# Substitutions in a minibinder against Hypocrea jecorina xylanase 2

The target is endo-1,4-beta-xylanase 2 from Hypocrea jecorina, a fungal enzyme that cleaves the plant polysaccharide xylan.

Target sequence: QTIQPGTGYNNGYFYSYWNDGHGGVTYTNGPGGQFSVNWSNSGNFVGGKGWQPGTKNKVINFSGSYNPNGNSYLSVYGWSRNPLIEYYIVENFGTYNPSTGATKLGEVTSDGSVYDIYRTQRVNQPSIIGTATFYQYWSVRRNHRSSGSVNTANHFNAWAQQGLTLGTMDYQIVAVEGYFSSGSASITVS

Starting minibinder, 65 residues: MRPLRPEDYALAARAFQLLIENYPEAPRREMRPAAIENGVVFEGNGRRFALLHDRDELVVEELAR

Backbone model:
Amino acid sequence: QTIQPGTGYNNGYFYSYWNDGHGGVTYTNGPGGQFSVNWSNSGNFVGGKGWQPGTKNKVINFSGSYNPNGNSYLSVYGWSRNPLIEYYIVENFGTYNPSTGATKLGEVTSDGSVYDIYRTQRVNQPSIIGTATFYQYWSVRRNHRSSGSVNTANHFNAWAQQGLTLGTMDYQIVAVEGYFSSGSASITVS
Amino acid sequence: MRPLRPEDYALAARAFQLLIENYPEAPRREMRPAAIENGVVFEGNGRRFALLHDRDELVVEELAR
């Protein structure tokens, strides 16, 4: 079911689809935990399926195809409140590493790869509570993949050891993000 | 400068890829595109990049603030 940007539930899974107001993106909710995205010369978008609220110890499974052409990420993506945090566990990306220019804080080995840990900051930017200033936490996987399992606790615990604390969990999804690019993806979350 | 229109997005996507390739340390998610007479400008974090047509070629140039 192709949808407009928004949030809701589809087949028992929470979904979130956001874009910057420009077209060129088709987000479709499919059976069970499946979603797909096709985008052509898009602006910025983020879409995917998962849970509301997330938890700090879920093992998230994903499988499917991910075919970016340009700048895009495939991530476990979510938010916490108090503190307000946007976080990414990046499993794959297109032509540009989303943490470029950030200072590496450490590493974590999880689910068959090393991930590099970063923190960045958004200033007066959109968030789950409106325009705000907040930190972003990143784990970026070195050995890219489009299917696998993510033990979220491994990342959250490693972040905490670097002083990167999550608050009360808001939604937590497997998401595809694009930025002035093209591509296609079909991902099943469980 | 003017806001991008739907017909500008193919150029903007190509331009952004060139920006990444030529200035890999440039901010990418915070840059804001705009259309100009001969191309696209990406601006953010105190930096500006013009991505300009020179006949059939798109070239990138960092602009002074």
């Amino acid at each position: 079911q192709t949808i407009q940007p928004g949030t809701g539930y589809n087949n028992g899974y929470f979904y979130s689809y956001w874009n910057d107001g420009h077209g060129g993106v088709t987000y479709t909710n499919g059976p069970g935990g499946q979603f797909s995205v096709n985008w052509s010369n898009s602006g910025n978008f983020v879409g995917g399926k998962g849970w509301q609220p997330g938890t700090k110890n879920k093992v998230i499974n994903f499988s499917g195809s991910y075919n970016p052409n340009g700048n895009s990420y495939l991530s476990v993506y979510g938010w916490s409140r108090n503190p307000l945090i946007e976080y990414y566990i990046v499993e794959n990306f297109g032509t540009y590493n989303p943490s470029t220019g950030a200072t590496k804080l450490g590493e974590v080995t999880s689910d068959g790869s090393v991930y590099d840990i970063y923190r960045t900051q958004r200033v007066n930017q959109p968030s789950i509570i409106g325009t705000a200033t907040f930190y972003q936490y990143w784990s970026v996987r070195r050995n890219h993949r489009s299917s696998g399992s993510v033990n979220t606790a491994n990342h959250f615990n490693a972040w905490a050891q670097q002083g990167l604390t999550l608050g009360t969990m808001d939604y937590q999804i497997v998401a595809v993000e694009g930025y002035f690019s093209s591509g296609s993806a079909s991902i099943t979350v469980s | 400068m003017r806001p991008l229109r739907p017909e500008d997005y193919a150029l903007a996507a190509r331009a952004f890829q060139l920006l990444i390739e030529n200035y890999p340390e440039a901010p990418r998610r915070e840059m804001r595109p705009a259309a100009i007479e001969n191309g696209v400008v990406f601006e953010g974090n105190g930096r500006r990049f013009a991505l300009l047509h020179d006949r059939d070629e798109l070239v990138v140039e960092e602009l002074a603030r």

The site spans strands and loops of the target, with aromatic residues (Y96, Y179, F180), polar ones (H22, N41, N71, T95, S181) and the charged R122 and E177. All structures and binding changes here are computed predictions, not laboratory measurements. Each variant makes substitutions in the current lead, the best binder so far.

1. The first variant combines F16I, E30G and A64V. Binder F16, in helix 1, rests against target N71, Y179 and F180. In the binder's loops, E30 forms a salt bridge with target R122, and A64 has no lasting contact. For this binder, the set is predicted to hinder binding, so the starting design remains the lead. The variant cannot be placed reliably on the target, and no single substitution can be blamed.

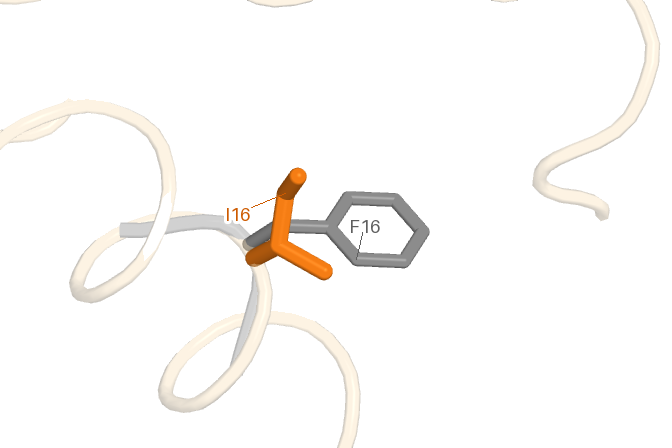
F16I with the old binder overlaid on the new pose, old side chain gray and new orange; target residues, otherwise blue, are too distant to draw. These views use one predicted model apiece and draw its polar contacts as dashes; the text follows the consensus of the predictions, so the two can differ.

2. A13T changes a helix residue touching target N41. R28P changes a loop residue that lies against target Y96 and makes a backbone hydrogen bond to Y179. Judged against the current lead, the pair confers greatly improved predicted binding and is carried forward. T13 reaches target F180 and S181 as well as N41, P28 keeps the arginine's contacts, and binder L4 now meets F180. Threonine may fill spare room, while proline may stiffen the loop in its bound shape.

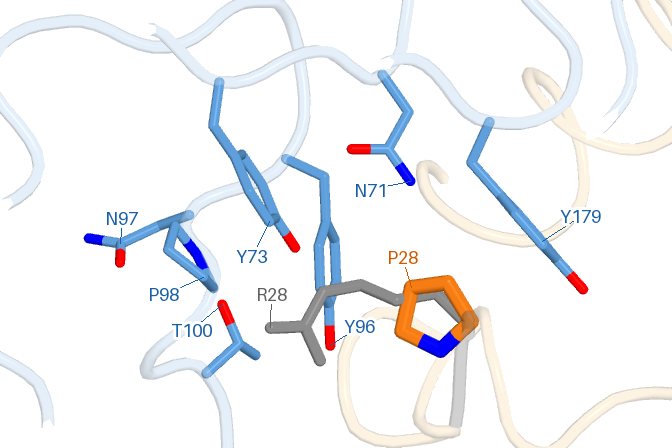
R28P with target residues including Y96 and Y179.

3. F42W enlarges a strand 2 residue that only grazes target F180. The variant outperforms the current lead in the prediction and replaces it. W42 lies against both target Y179 and F180, suggesting that the larger ring spans a gap that phenylalanine leaves open.

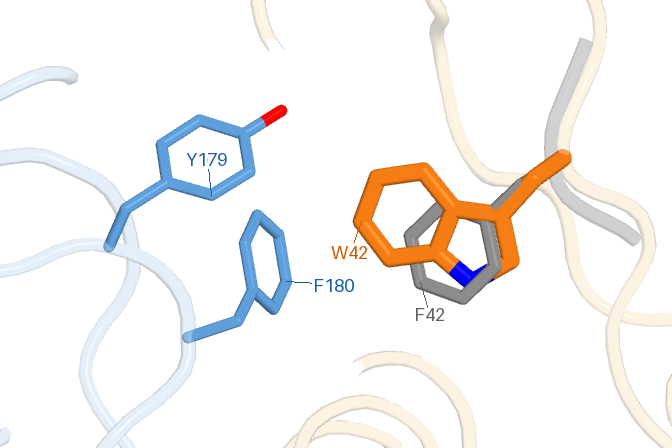
F42W beside target Y179 and F180.

4. T13A and W42F restore two starting residues. T13 touches target N41, F180 and S181, and W42 touches Y179 and F180. With both substitutions, predicted affinity stays about where it was, and the lead keeps T13 and W42. A13 retains target N41 and F180, while F42 makes no steady contact. Only R28P separates this variant from the start, which points to proline as the main gain in variant 2. The contacts do not explain why losing tryptophan costs so little here.

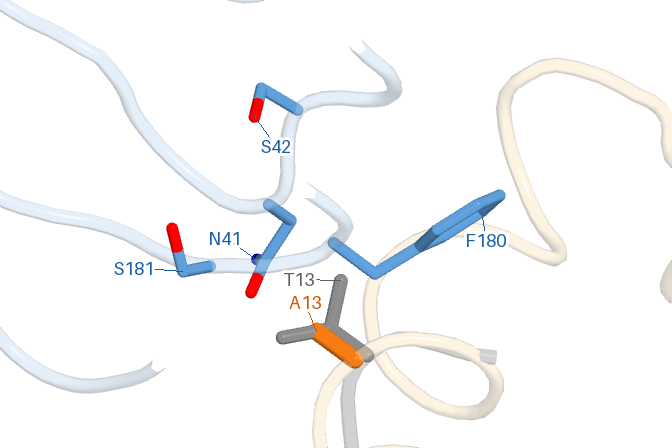
T13A with target N41, S42, F180 and S181.

5. L4F puts a ring on a loop residue that touches target F180. It strongly destabilizes the modelled complex, and L4 stays. No dependable binding arrangement emerges, possibly because the rigid ring cannot fit where leucine does.

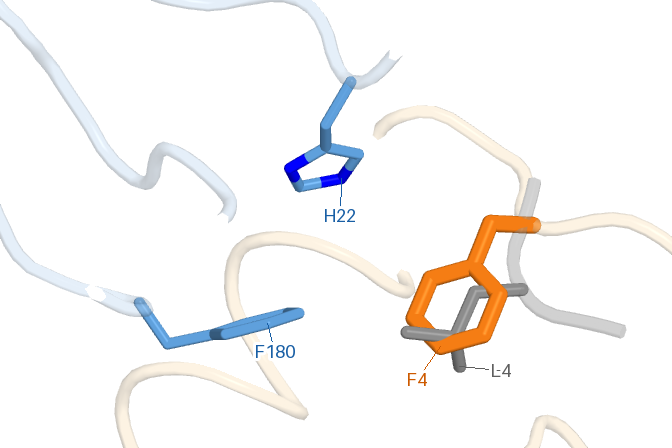
L4F near target H22 and F180.

6. Y9A removes a ring in helix 1 that contacts target H22, N41, S42, G43 and F180. Were the binder to take it on, the expected result would be weaker binding, so Y9 stays. Alanine only brushes H22 and N41, and new contacts elsewhere apparently cannot replace the broad surface of tyrosine.

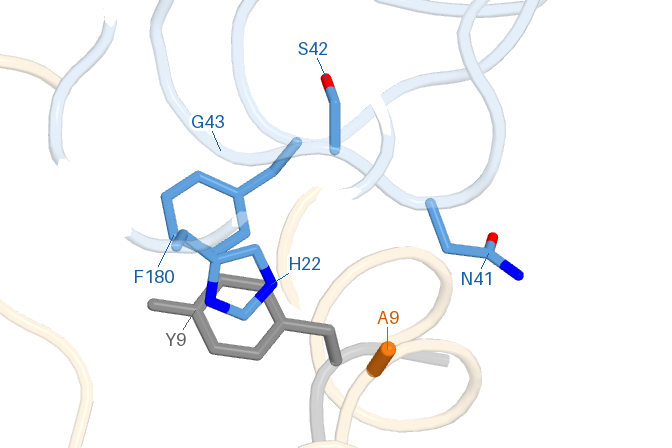
Y9A with target H22, N41, S42, G43 and F180.

7. P24V alters a loop residue with a backbone hydrogen bond to target Y96. For this binder, it is predicted to be roughly binding-neutral, and the lead is unchanged. V24 just grazes target T100. The Y96 bond disappears, as do binder Q17's hydrogen bond to target T95 and binder E30's salt bridge to target R122, so these polar links may contribute little.

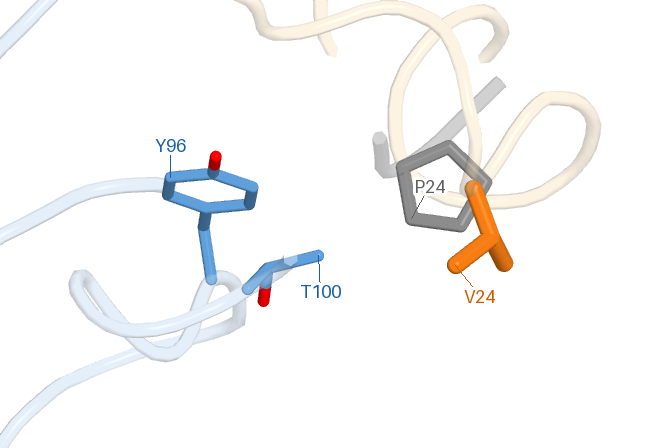
P24V beside target Y96 and T100.

8. F16K and Q17N are combined with P24V. F16 contacts target N71, Y179 and F180, its helix neighbour Q17 bonds to target T95, and P24 bonds to target Y96. Against the current lead, the set confers greatly diminished predicted binding and is dropped. The binder's placement becomes uncertain. A charged lysine facing aromatic rings is a plausible cause, though it is not tested alone.

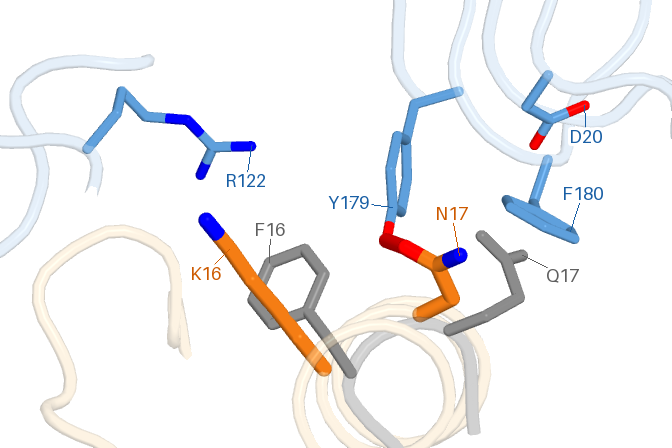
Q17N and F16K, with the old binder overlaid on the new pose, and target D20, R122, Y179 and F180.

9. P6R and A10P change helix residues that skim target H22 and N41, respectively, while L52E changes a strand 3 residue with no steady contact. This variant slightly outperforms the current lead in the prediction, and all three substitutions are kept. R6 hydrogen-bonds to the backbone of target H22, G23 and N41, P10 settles against N41, and E52 stays out of contact. Arginine suits exposed backbone carbonyls, which may explain the small gain, but its share is not isolated.

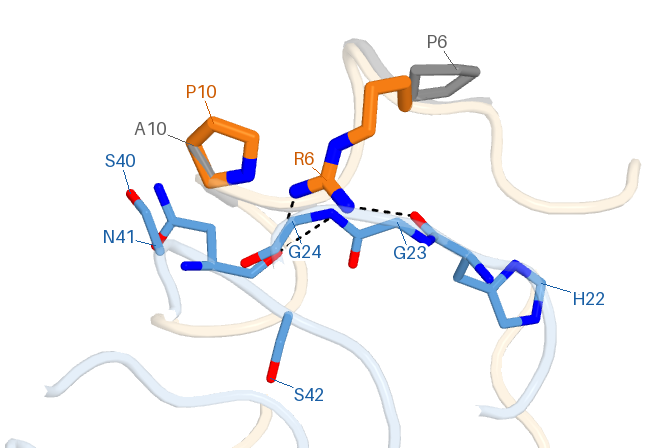
P6R and A10P with target residues including H22, G23 and N41.

10. F16Q, Q17F and E30L change the residues facing target N71, Y179 and F180 (F16), T95 (Q17) and R122 (E30). With them, predicted affinity falls sharply, and the lead stands. No trustworthy complex is available to inspect. As in variant 8, a polar residue at position 16 may suit the aromatic patch poorly, but both variants also replace Q17.

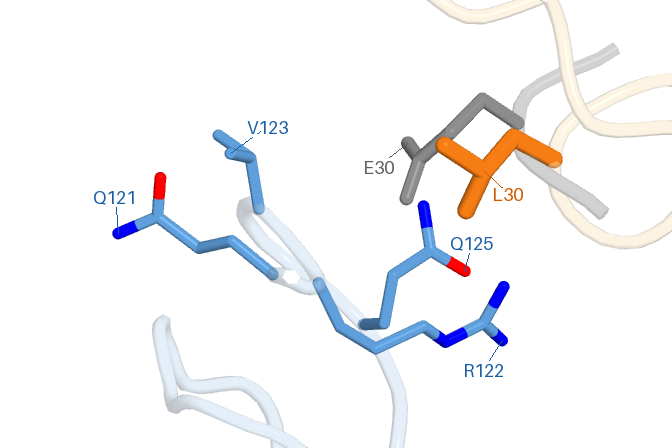
E30L with target Q121, R122, V123 and Q125.

11. F16V alone shrinks the helix side chain lying against target N71, Y179 and F180. It stabilizes the modelled complex and joins the lead. V16 keeps Y179 and F180, binder W42 gains a hydrogen bond to target Y179, and binder P28, M31 and P33 give up some contacts. A compact hydrophobic residue may let its neighbours seat better. The similar isoleucine in variant 1 may therefore have been let down by the accompanying substitutions or the different lead.

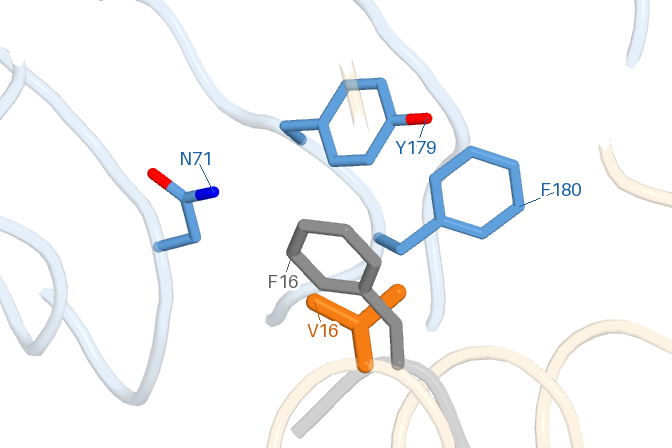
F16V with target N71, Y179 and F180.

12. Q17S and W42V shorten two side chains. Q17 hydrogen-bonds to target T95, while W42 bonds to target Y179 and touches F180. Adopting both would be expected to weaken binding, so neither is kept. Neither new residue holds a contact with the target, probably for lack of reach, and their separate costs are unknown.

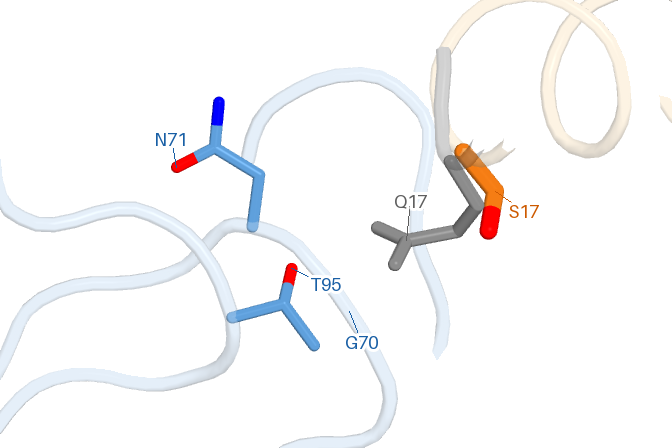
Q17S near target G70, N71 and T95.

13. Y9N puts a small amide in place of the ring covering target H22, N41, S42 and F180. For this binder, it is predicted to hinder binding severely, and Y9 stays. The variant has no reliable placement. Together with Y9A, this suggests that the position needs a large packing surface.

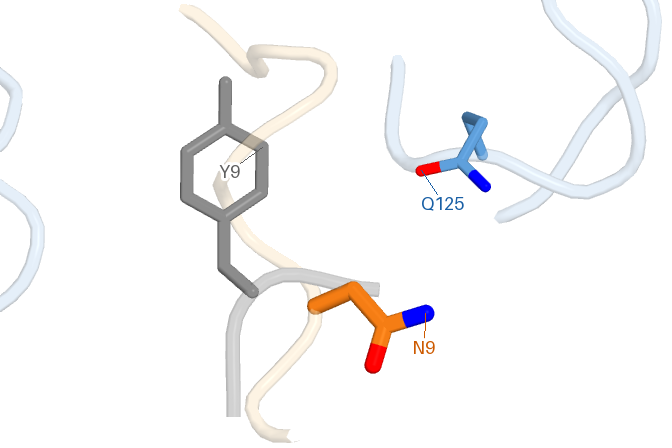
Y9N, with the old binder overlaid on the new pose, and target Q125.

14. T13D adds a negative charge where helix 1 meets target N41, F180 and S181. Judged against the current lead, it confers much weaker predicted binding and is dropped. D13 keeps those contacts and adds hydrogen bonds to N41 and S181, but binder Q17, P24 and W42 each lose an interaction. Stripping water from the carboxylate may cost more than the new bonds repay.

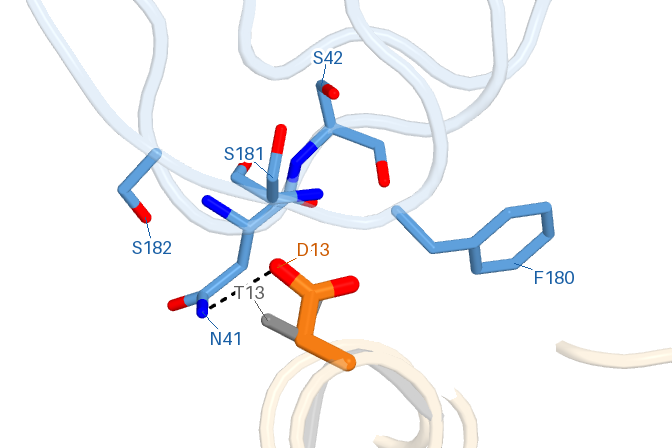
T13D with target residues including N41, F180 and S181.

The best design overall is variant 11, which carries P6R, A10P, A13T, F16V, R28P, F42W and L52E and is predicted to bind far better than the start.

Final sequence: MRPLRREDYPLATRAVQLLIENYPEAPPREMRPAAIENGVVWEGNGRRFALEHDRDELVVEELAR

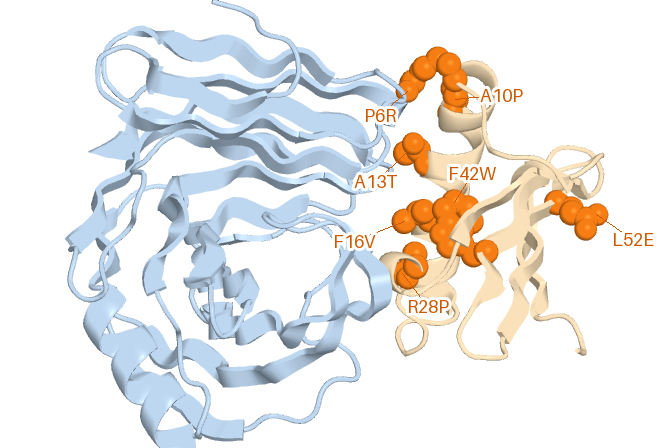
The final complex, target pale blue and binder pale orange, with side chains that differ from the start as orange spheres.

The predictions favor a binder that surrounds target Y179 and F180 with well-fitted hydrophobic groups and lays its helix across target H22 and N41. On the binder, that means leucine at 4, a broad tyrosine at 9, a small uncharged residue at 13 and a compact valine at 16. Proline at loop position 28 appears to bring the largest gain. Tryptophan at 42 helps, though not clearly in every setting. Glutamine at 17, arginine at 6 and proline at 10 are supported only by combined substitutions, while position 24 tolerates valine.

The predictions disfavor phenylalanine at 4, small residues at 9, aspartate at 13 and, less certainly, polar or charged residues at 16. At this site they appear to reward fit more consistently than extra hydrogen bonds.